A minibinder for the UPF0102 protein A2927_01470

Target, from the Patescibacteria group: MSYKQEIGNLGEKLAQKFLISKGYRVLETNFKIRGGEVDLVCRKGKLLVFAEVKTRTNQNFGYPEESFDFKKRQRFQKAVLRYLLRSRYQSPWQVDLISIEIDKIAKKAKLRHYQAVEL

Starting minibinder, 71 residues: MKKNLSEKEKELLEVFEKAVKELAEKYGLSVEEFKKTEDYKILKKNYEESDPNEPFPFFVPDDGAVMIYLL

The predicted pose of the binder on its target:
Amino acid sequence: MSYKQEIGNLGEKLAQKFLISKGYRVLETNFKIRGGEVDLVCRKGKLLVFAEVKTRTNQNFGYPEESFDFKKRQRFQKAVLRYLLRSRYQSPWQVDLISIEIDKIAKKAKLRHYQAVEL
Amino acid sequence: MKKNLSEKEKELLEVFEKAVKELAEKYGLSVEEFKKTEDYKILKKNYEESDPNEPFPFFVPDDGAVMIYLL
Repeated sequence: MSYKQEIGNLGEKLAQKFLISKGYRVLETNFKIRGGEVDLVCRKGKLLVFAEVKTRTNQNFGYPEESFDFKKRQRFQKAVLRYLLRSRYQSPWQVDLISIEIDKIAKKAKLRHYQAVEL
Repeated sequence: MKKNLSEKEKELLEVFEKAVKELAEKYGLSVEEFKKTEDYKILKKNYEESDPNEPFPFFVPDDGAVMIYLL
């Protein structure tokens, strides 16, 4: 497993633990369809939340950072629409961004949760 | 109840106790005062529900962010 994959996996685990501690119920992780993906699908009460997890490390030794580009947005949106159609969901839903900065040397992470973001 | 802690369980307890002391200091409280806060209740619940083989999340409000301590 690459260093980038390892950091991304840790970030997704931290995001899940954070959301659960805030009363969210995680419904799916790494929801994938042909041409689309969503990192987390969760719910708080009747609110359905599609979350993208963006993980960075300040130990990027020439290592390319993950970025949101146009194609990633299209893939995310496609997966959200597929999930909504499959589930026949009729209640409110939103898109969240969870940004995580990991410092493995200090053994700490900083998490910001941006709710109801526009894509 | 008499229970011996595994090495991982001891490590988790030490991180939890360190986090309690650091948070109390950050908030300008004694440890006794900090233990009456909602943040302590969350931290303690996180500790009690932790799997010793997983990262220990330690959630502290920090200017719109949350700090997490890792094992």

The site on the target combined a helical face, bearing L10, K13, L14, K17 and F18, with a lysine-rich strand running from K107 to R112. The binder's second strand paired with this strand, its V66, I68 and L70 making backbone hydrogen bonds to target L111, A109 and K107, respectively. Their side chains reached L14 and F18 on the target helix.

All structures and changes in binding described here were computed by a model that assessed predicted interfaces, and none was measured. Each variant was made from the template, meaning the best design so far, and compared with it. Mutations always refer to the binder.

(1) D62W/I68W/Y69Q changed three contact residues. D62 had formed a salt bridge with target K110, I68 had nestled among target L14, A109 and L111, and Y69 had rested on target K108. Predicted affinity decreased, and the variant could not be placed reliably. Tryptophan may have been too bulky at position 68, although the other mutations could also have been responsible.

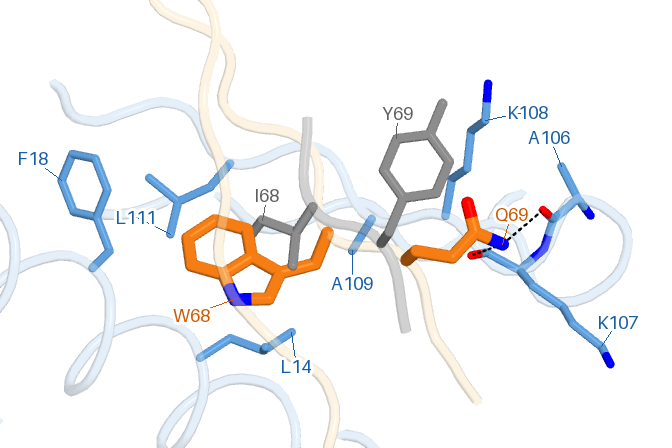
I68W and Y69Q, with old side chains in gray, new ones in orange and target residues, including L14, K108, A109 and L111, in blue. In every panel, a dashed line is a polar contact in that particular model; only those that persist from model to model count as bonds in the text.

(2) E54Q/A65S/I68K altered I68 together with two loop residues: E54, which paired with target K13, and A65, which lay against target K110 and R112. The variant came out behind in the prediction, with no dependable bound structure. A lysine among nonpolar side chains, on an already positive surface, was a plausible cause but was not tested alone.

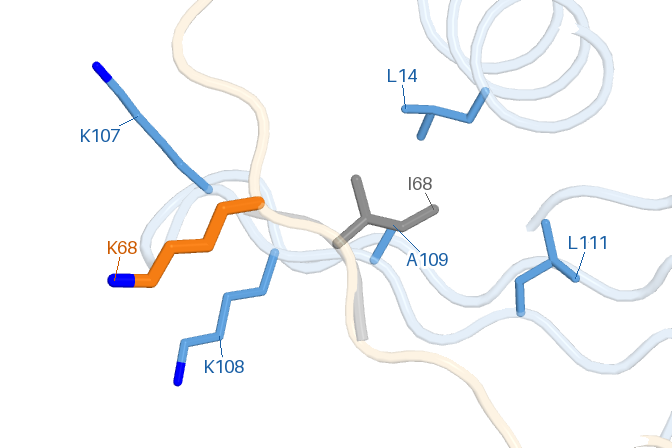
I68K beside target L14, A109 and L111.

(3) V66I/Y69P replaced the strand residues that touched target F18 and K108, respectively. The ranking hardly moved, and the template was kept. I66 held the backbone bond to target L111 without the F18 contact, and P69 only grazed target K107. Binder L70 lost target L14 while binder F56 gained target L10, so the new packing may have offset the losses.

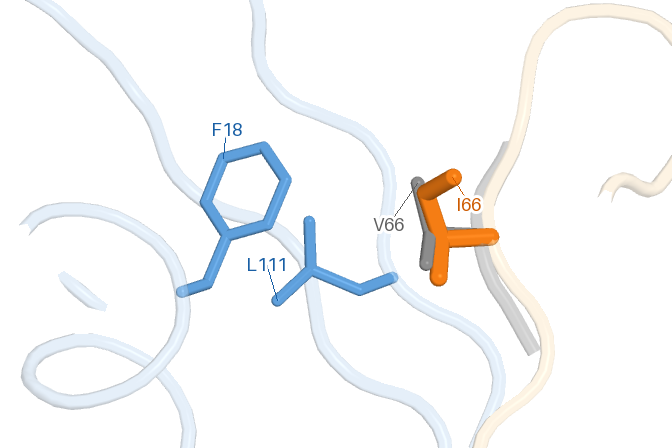
V66I with target F18 and L111.

(4) L71P changed the binder's last residue, which only brushed target K107. Predicted affinity was essentially unchanged, and the mutation was set aside. Proline made the same marginal contact.

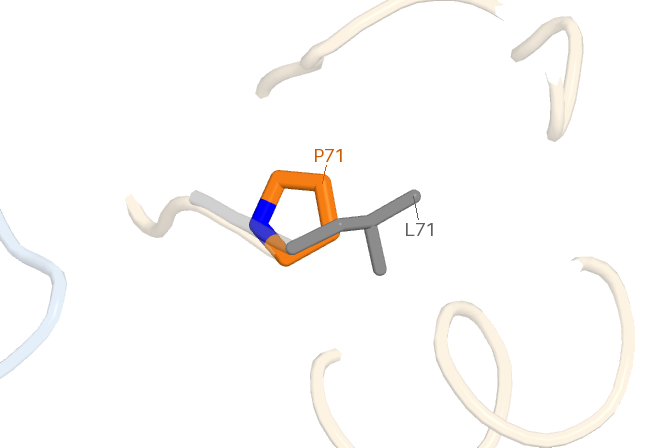
L71P, with no target residue near enough to be drawn.

(5) D62P/L71N combined another change at that terminus with replacement of the aspartate that bridged to target K110. The result was a predicted loss, and the binding geometry was uncertain. Removing the charge or constraining the loop with proline might explain it, though a role for the asparagine could not be excluded.

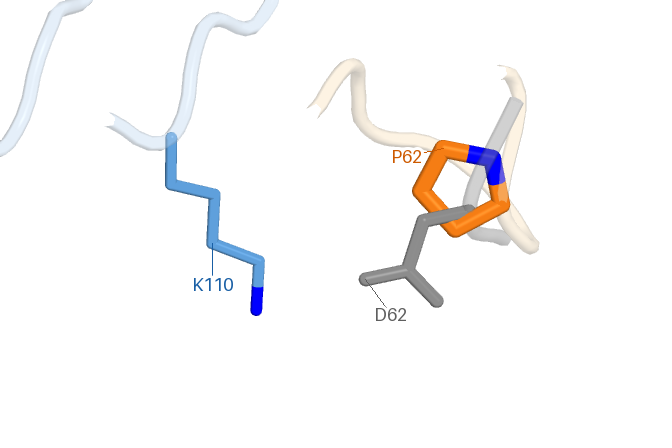
D62P near target K110.

(6) F59D/G64E put acids in place of F59, which lay against target K17 and F18, and G64, which skimmed target R112. This variant ranked lower and yielded no trustworthy complex. Extra negative charge, despite the basic site, apparently did not make up for losing an aromatic contact, a flexible glycine or both.

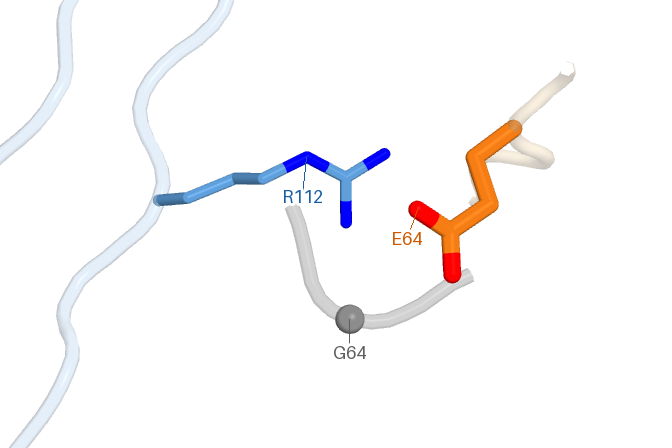
G64E near target R112, with the variant laid onto the template's pose.

(7) E54G/P55V/D63A changed loop residues that had supplied a salt bridge to target K13, packing against target L10 and a glancing contact with target R112, respectively. The prediction was about level, so the template stayed. G54 and V55 made no persistent contact, and A63 remained at the fringe of target R112. The original contacts therefore seemed dispensable in this setting.

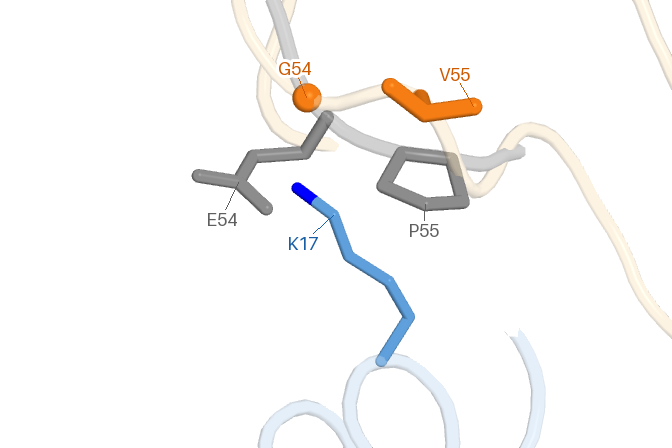
P55V and E54G near target K17, with the old binder laid onto the new pose.

(8) E22D shortened an acidic side chain in the binder's first helix that had no lasting contact with the target. There was no appreciable predicted gain or loss, and the mutation was not retained. Aspartate likewise stayed out of the interface, which probably explained the indifference.

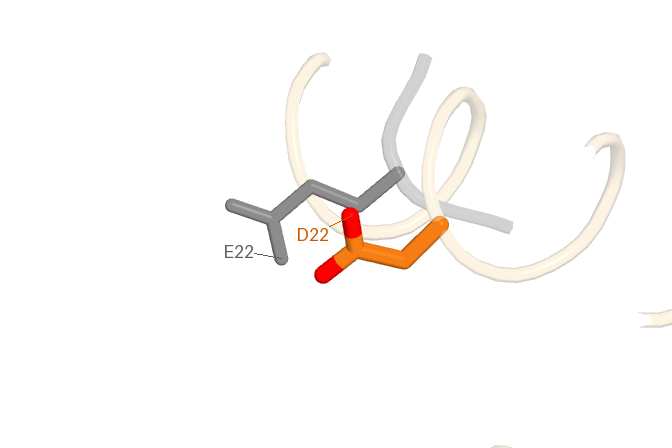
E22D, with no target residue within drawing distance.

(9) E54W/I68F/Y69R replaced the acidic partner of target K13, the isoleucine among target L14, A109 and L111, and the tyrosine on target K108. Predicted affinity decreased, and the new contacts could not be established. Arginine may have been repelled by the target's lysines, or phenylalanine may have fitted poorly. As in variants 1 and 2, the effect of losing I68 was not isolated.

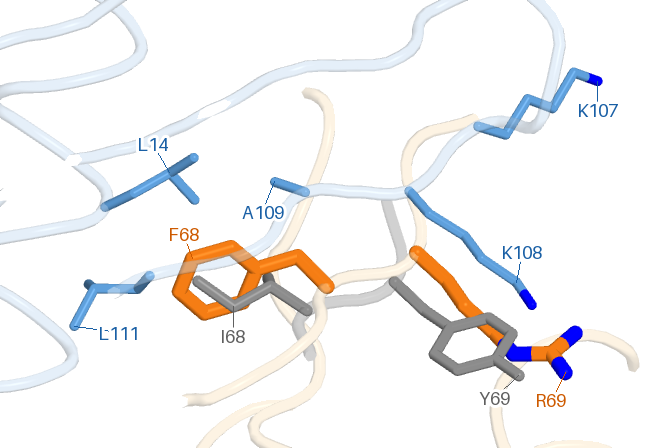
I68F and Y69R with target L14, K108, A109 and L111.

(10) P57Q/M67W exchanged a proline resting on target K17 and a methionine lying against target K108 and K110. The variant ranked alongside the template and was not adopted. W67 contacted both lysines, suggesting room for a large side chain there. Q57 scarcely reached target K17, and binder D62 lost its salt bridge to target K110, at no evident net cost.

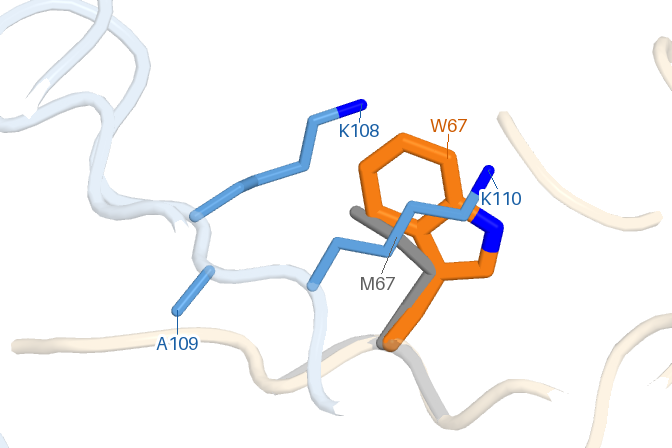
M67W beside target K108, A109 and K110.

(11) Y69Q/L71F removed the aromatic ring that lay on target K108 and added one at the terminus, where leucine had lightly touched target K107. It came out behind in the prediction, without a reliable placement. Glutamine may have covered the lysine less well, but variant 3 had tolerated proline at position 69, so loss of the ring was an incomplete explanation.

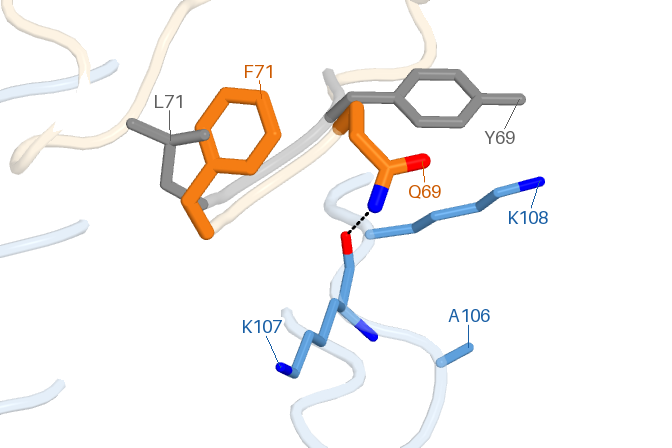
Y69Q and L71F near target A106, K107 and K108.

(12) K18R/V66T/Y69F changed a helix lysine with no stable target contact, the valine on target F18 and the tyrosine on target K108. Predicted affinity increased, and this variant became the template. Binder R18 now lay against target K107, while T66 and F69 preserved their predecessors' contacts and binder M67 lost target K110. The added contact from the helix may have helped, but the gain belonged to the three mutations jointly.

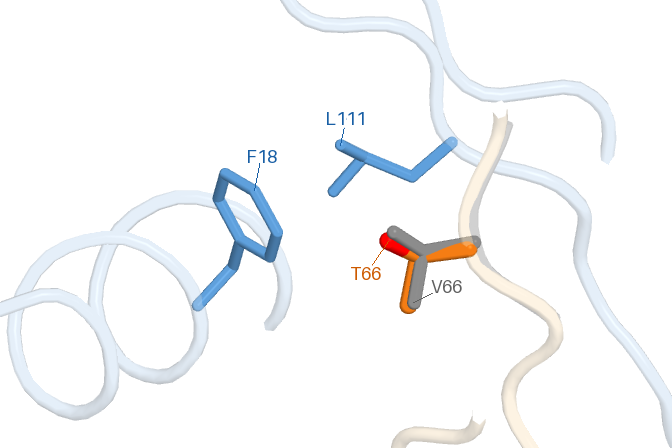
V66T with target F18 and L111.

(13) P57I/A65G replaced a proline that, in the new template, touched target L14 and K17, and the alanine against target K110 and R112. The pair ranked higher and was carried forward. I57 had no sustained contact, and G65 only skirted the target strand. However, binder F56 gained packing against target K13, and binder G64 made a backbone hydrogen bond to target K110. The benefit was plausibly indirect, with the mutations letting neighboring residues settle closer.

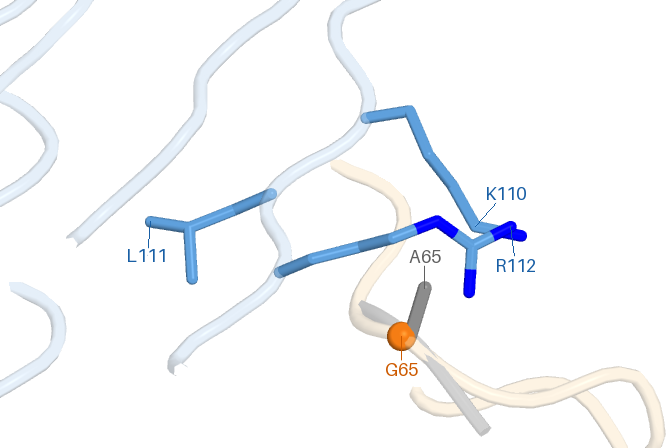
A65G beside target K110, L111 and R112.

(14) L70H changed only the leucine that contacted target L14, K107 and K108 and bonded to the backbone of K107. The predicted loss was large, and no credible bound arrangement emerged. A polar ring was probably a poor substitute for an aliphatic side chain against target L14, and it may also have unsettled the strand pairing.

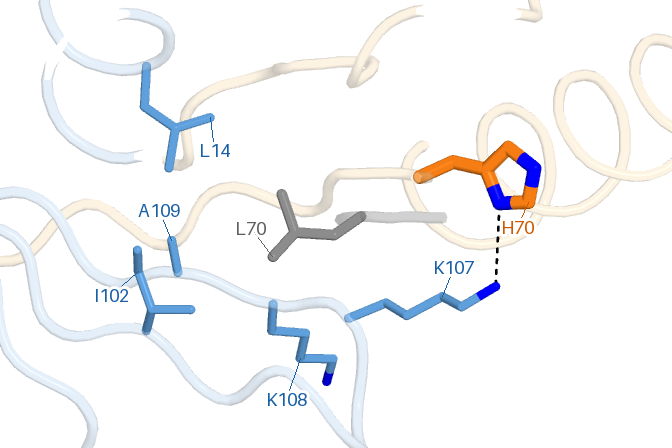
L70H among target L14, I102, K107, K108 and A109.

(15) L71P was made again, now on the template from variant 13, where the terminal leucine still only brushed target K107. It came out ahead in the prediction and joined the template. Proline touched that lysine just as lightly, so the contacts did not explain the gain. The contrast with variant 4 suggested that its effect depended on the surrounding sequence.

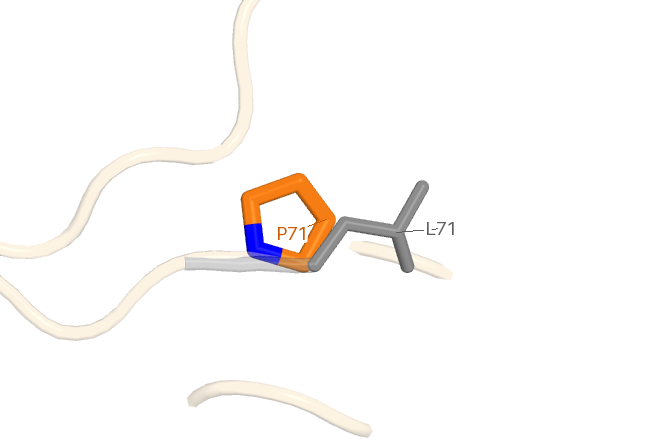
L71P, with no target residue close enough to appear.

(16) L70F put a larger nonpolar side chain in place of the leucine against target L14, K107 and K108. Predicted affinity decreased, and leucine was retained. F70 kept those contacts and the backbone bond and also reached target L10. Elsewhere, binder E54, F56 and I68 lost packing against target K13, L10 and A109, respectively. The ring seemingly won its extra contact at the expense of the wider fit.

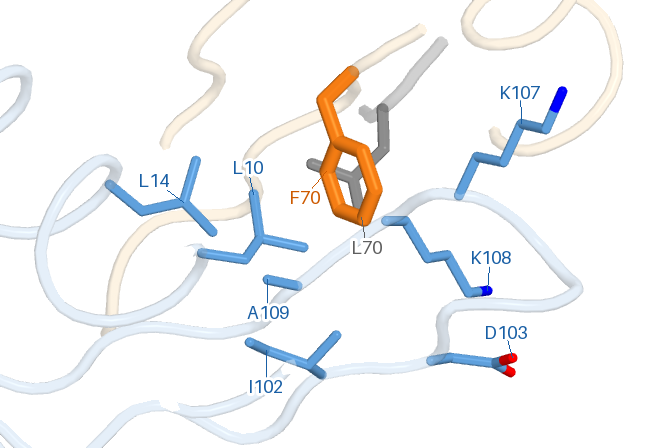
L70F with target L10, L14, I102, K107 and K108.

The best design was variant 15, which carried K18R/P57I/A65G/V66T/Y69F/L71P. It ranked far higher than the starting design, and its interface was predicted with confidence.

Final sequence: MKKNLSEKEKELLEVFERAVKELAEKYGLSVEEFKKTEDYKILKKNYEESDPNEPFIFFVPDDGGTMIFLP

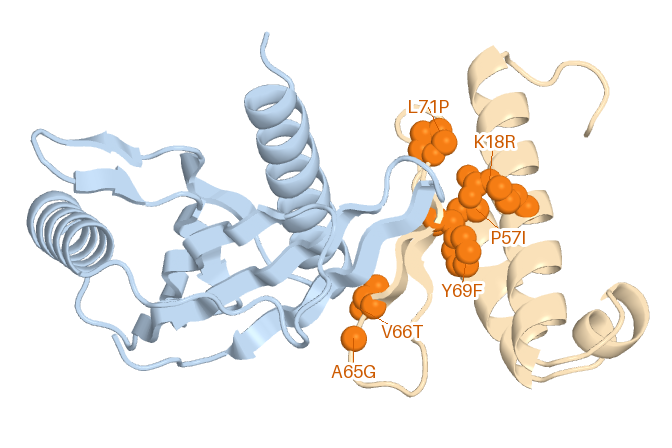
The whole final complex, with the target in pale blue, the binder in pale orange and side chains that differ from the start as orange spheres.

The predictions favored a binder strand paired with the target's strand through backbone bonds from positions 66, 68 and 70. Leucine at 70 had the clearest support, since both histidine and phenylalanine ranked lower as single mutations, suggesting that shape mattered as well as hydrophobicity. Isoleucine appeared to suit position 68, although the evidence came only from combined mutations. Position 66 accepted the beta-branched valine, isoleucine and threonine. Phenylalanine at 69 covered target K108 in the best design, though a ring there was not indispensable.

Around this strand, the favored design laid F56 against target L10, K13 and L14, and F58 against target K17 and F18. Binder R18 hydrogen-bonded to the backbone of target K107, while the acids E22, E54 and D63 formed salt bridges with target K108, K17 and K110, respectively. Those acids had been replaceable in the starting design, so their individual worth remained uncertain. Overall, the predictions favored a closely fitted aliphatic center flanked by aromatic and acidic residues. They argued against rings at 70 and, more tentatively, against bulky or charged residues at 68 and trading aromatic packing or loop glycine for extra negative charge.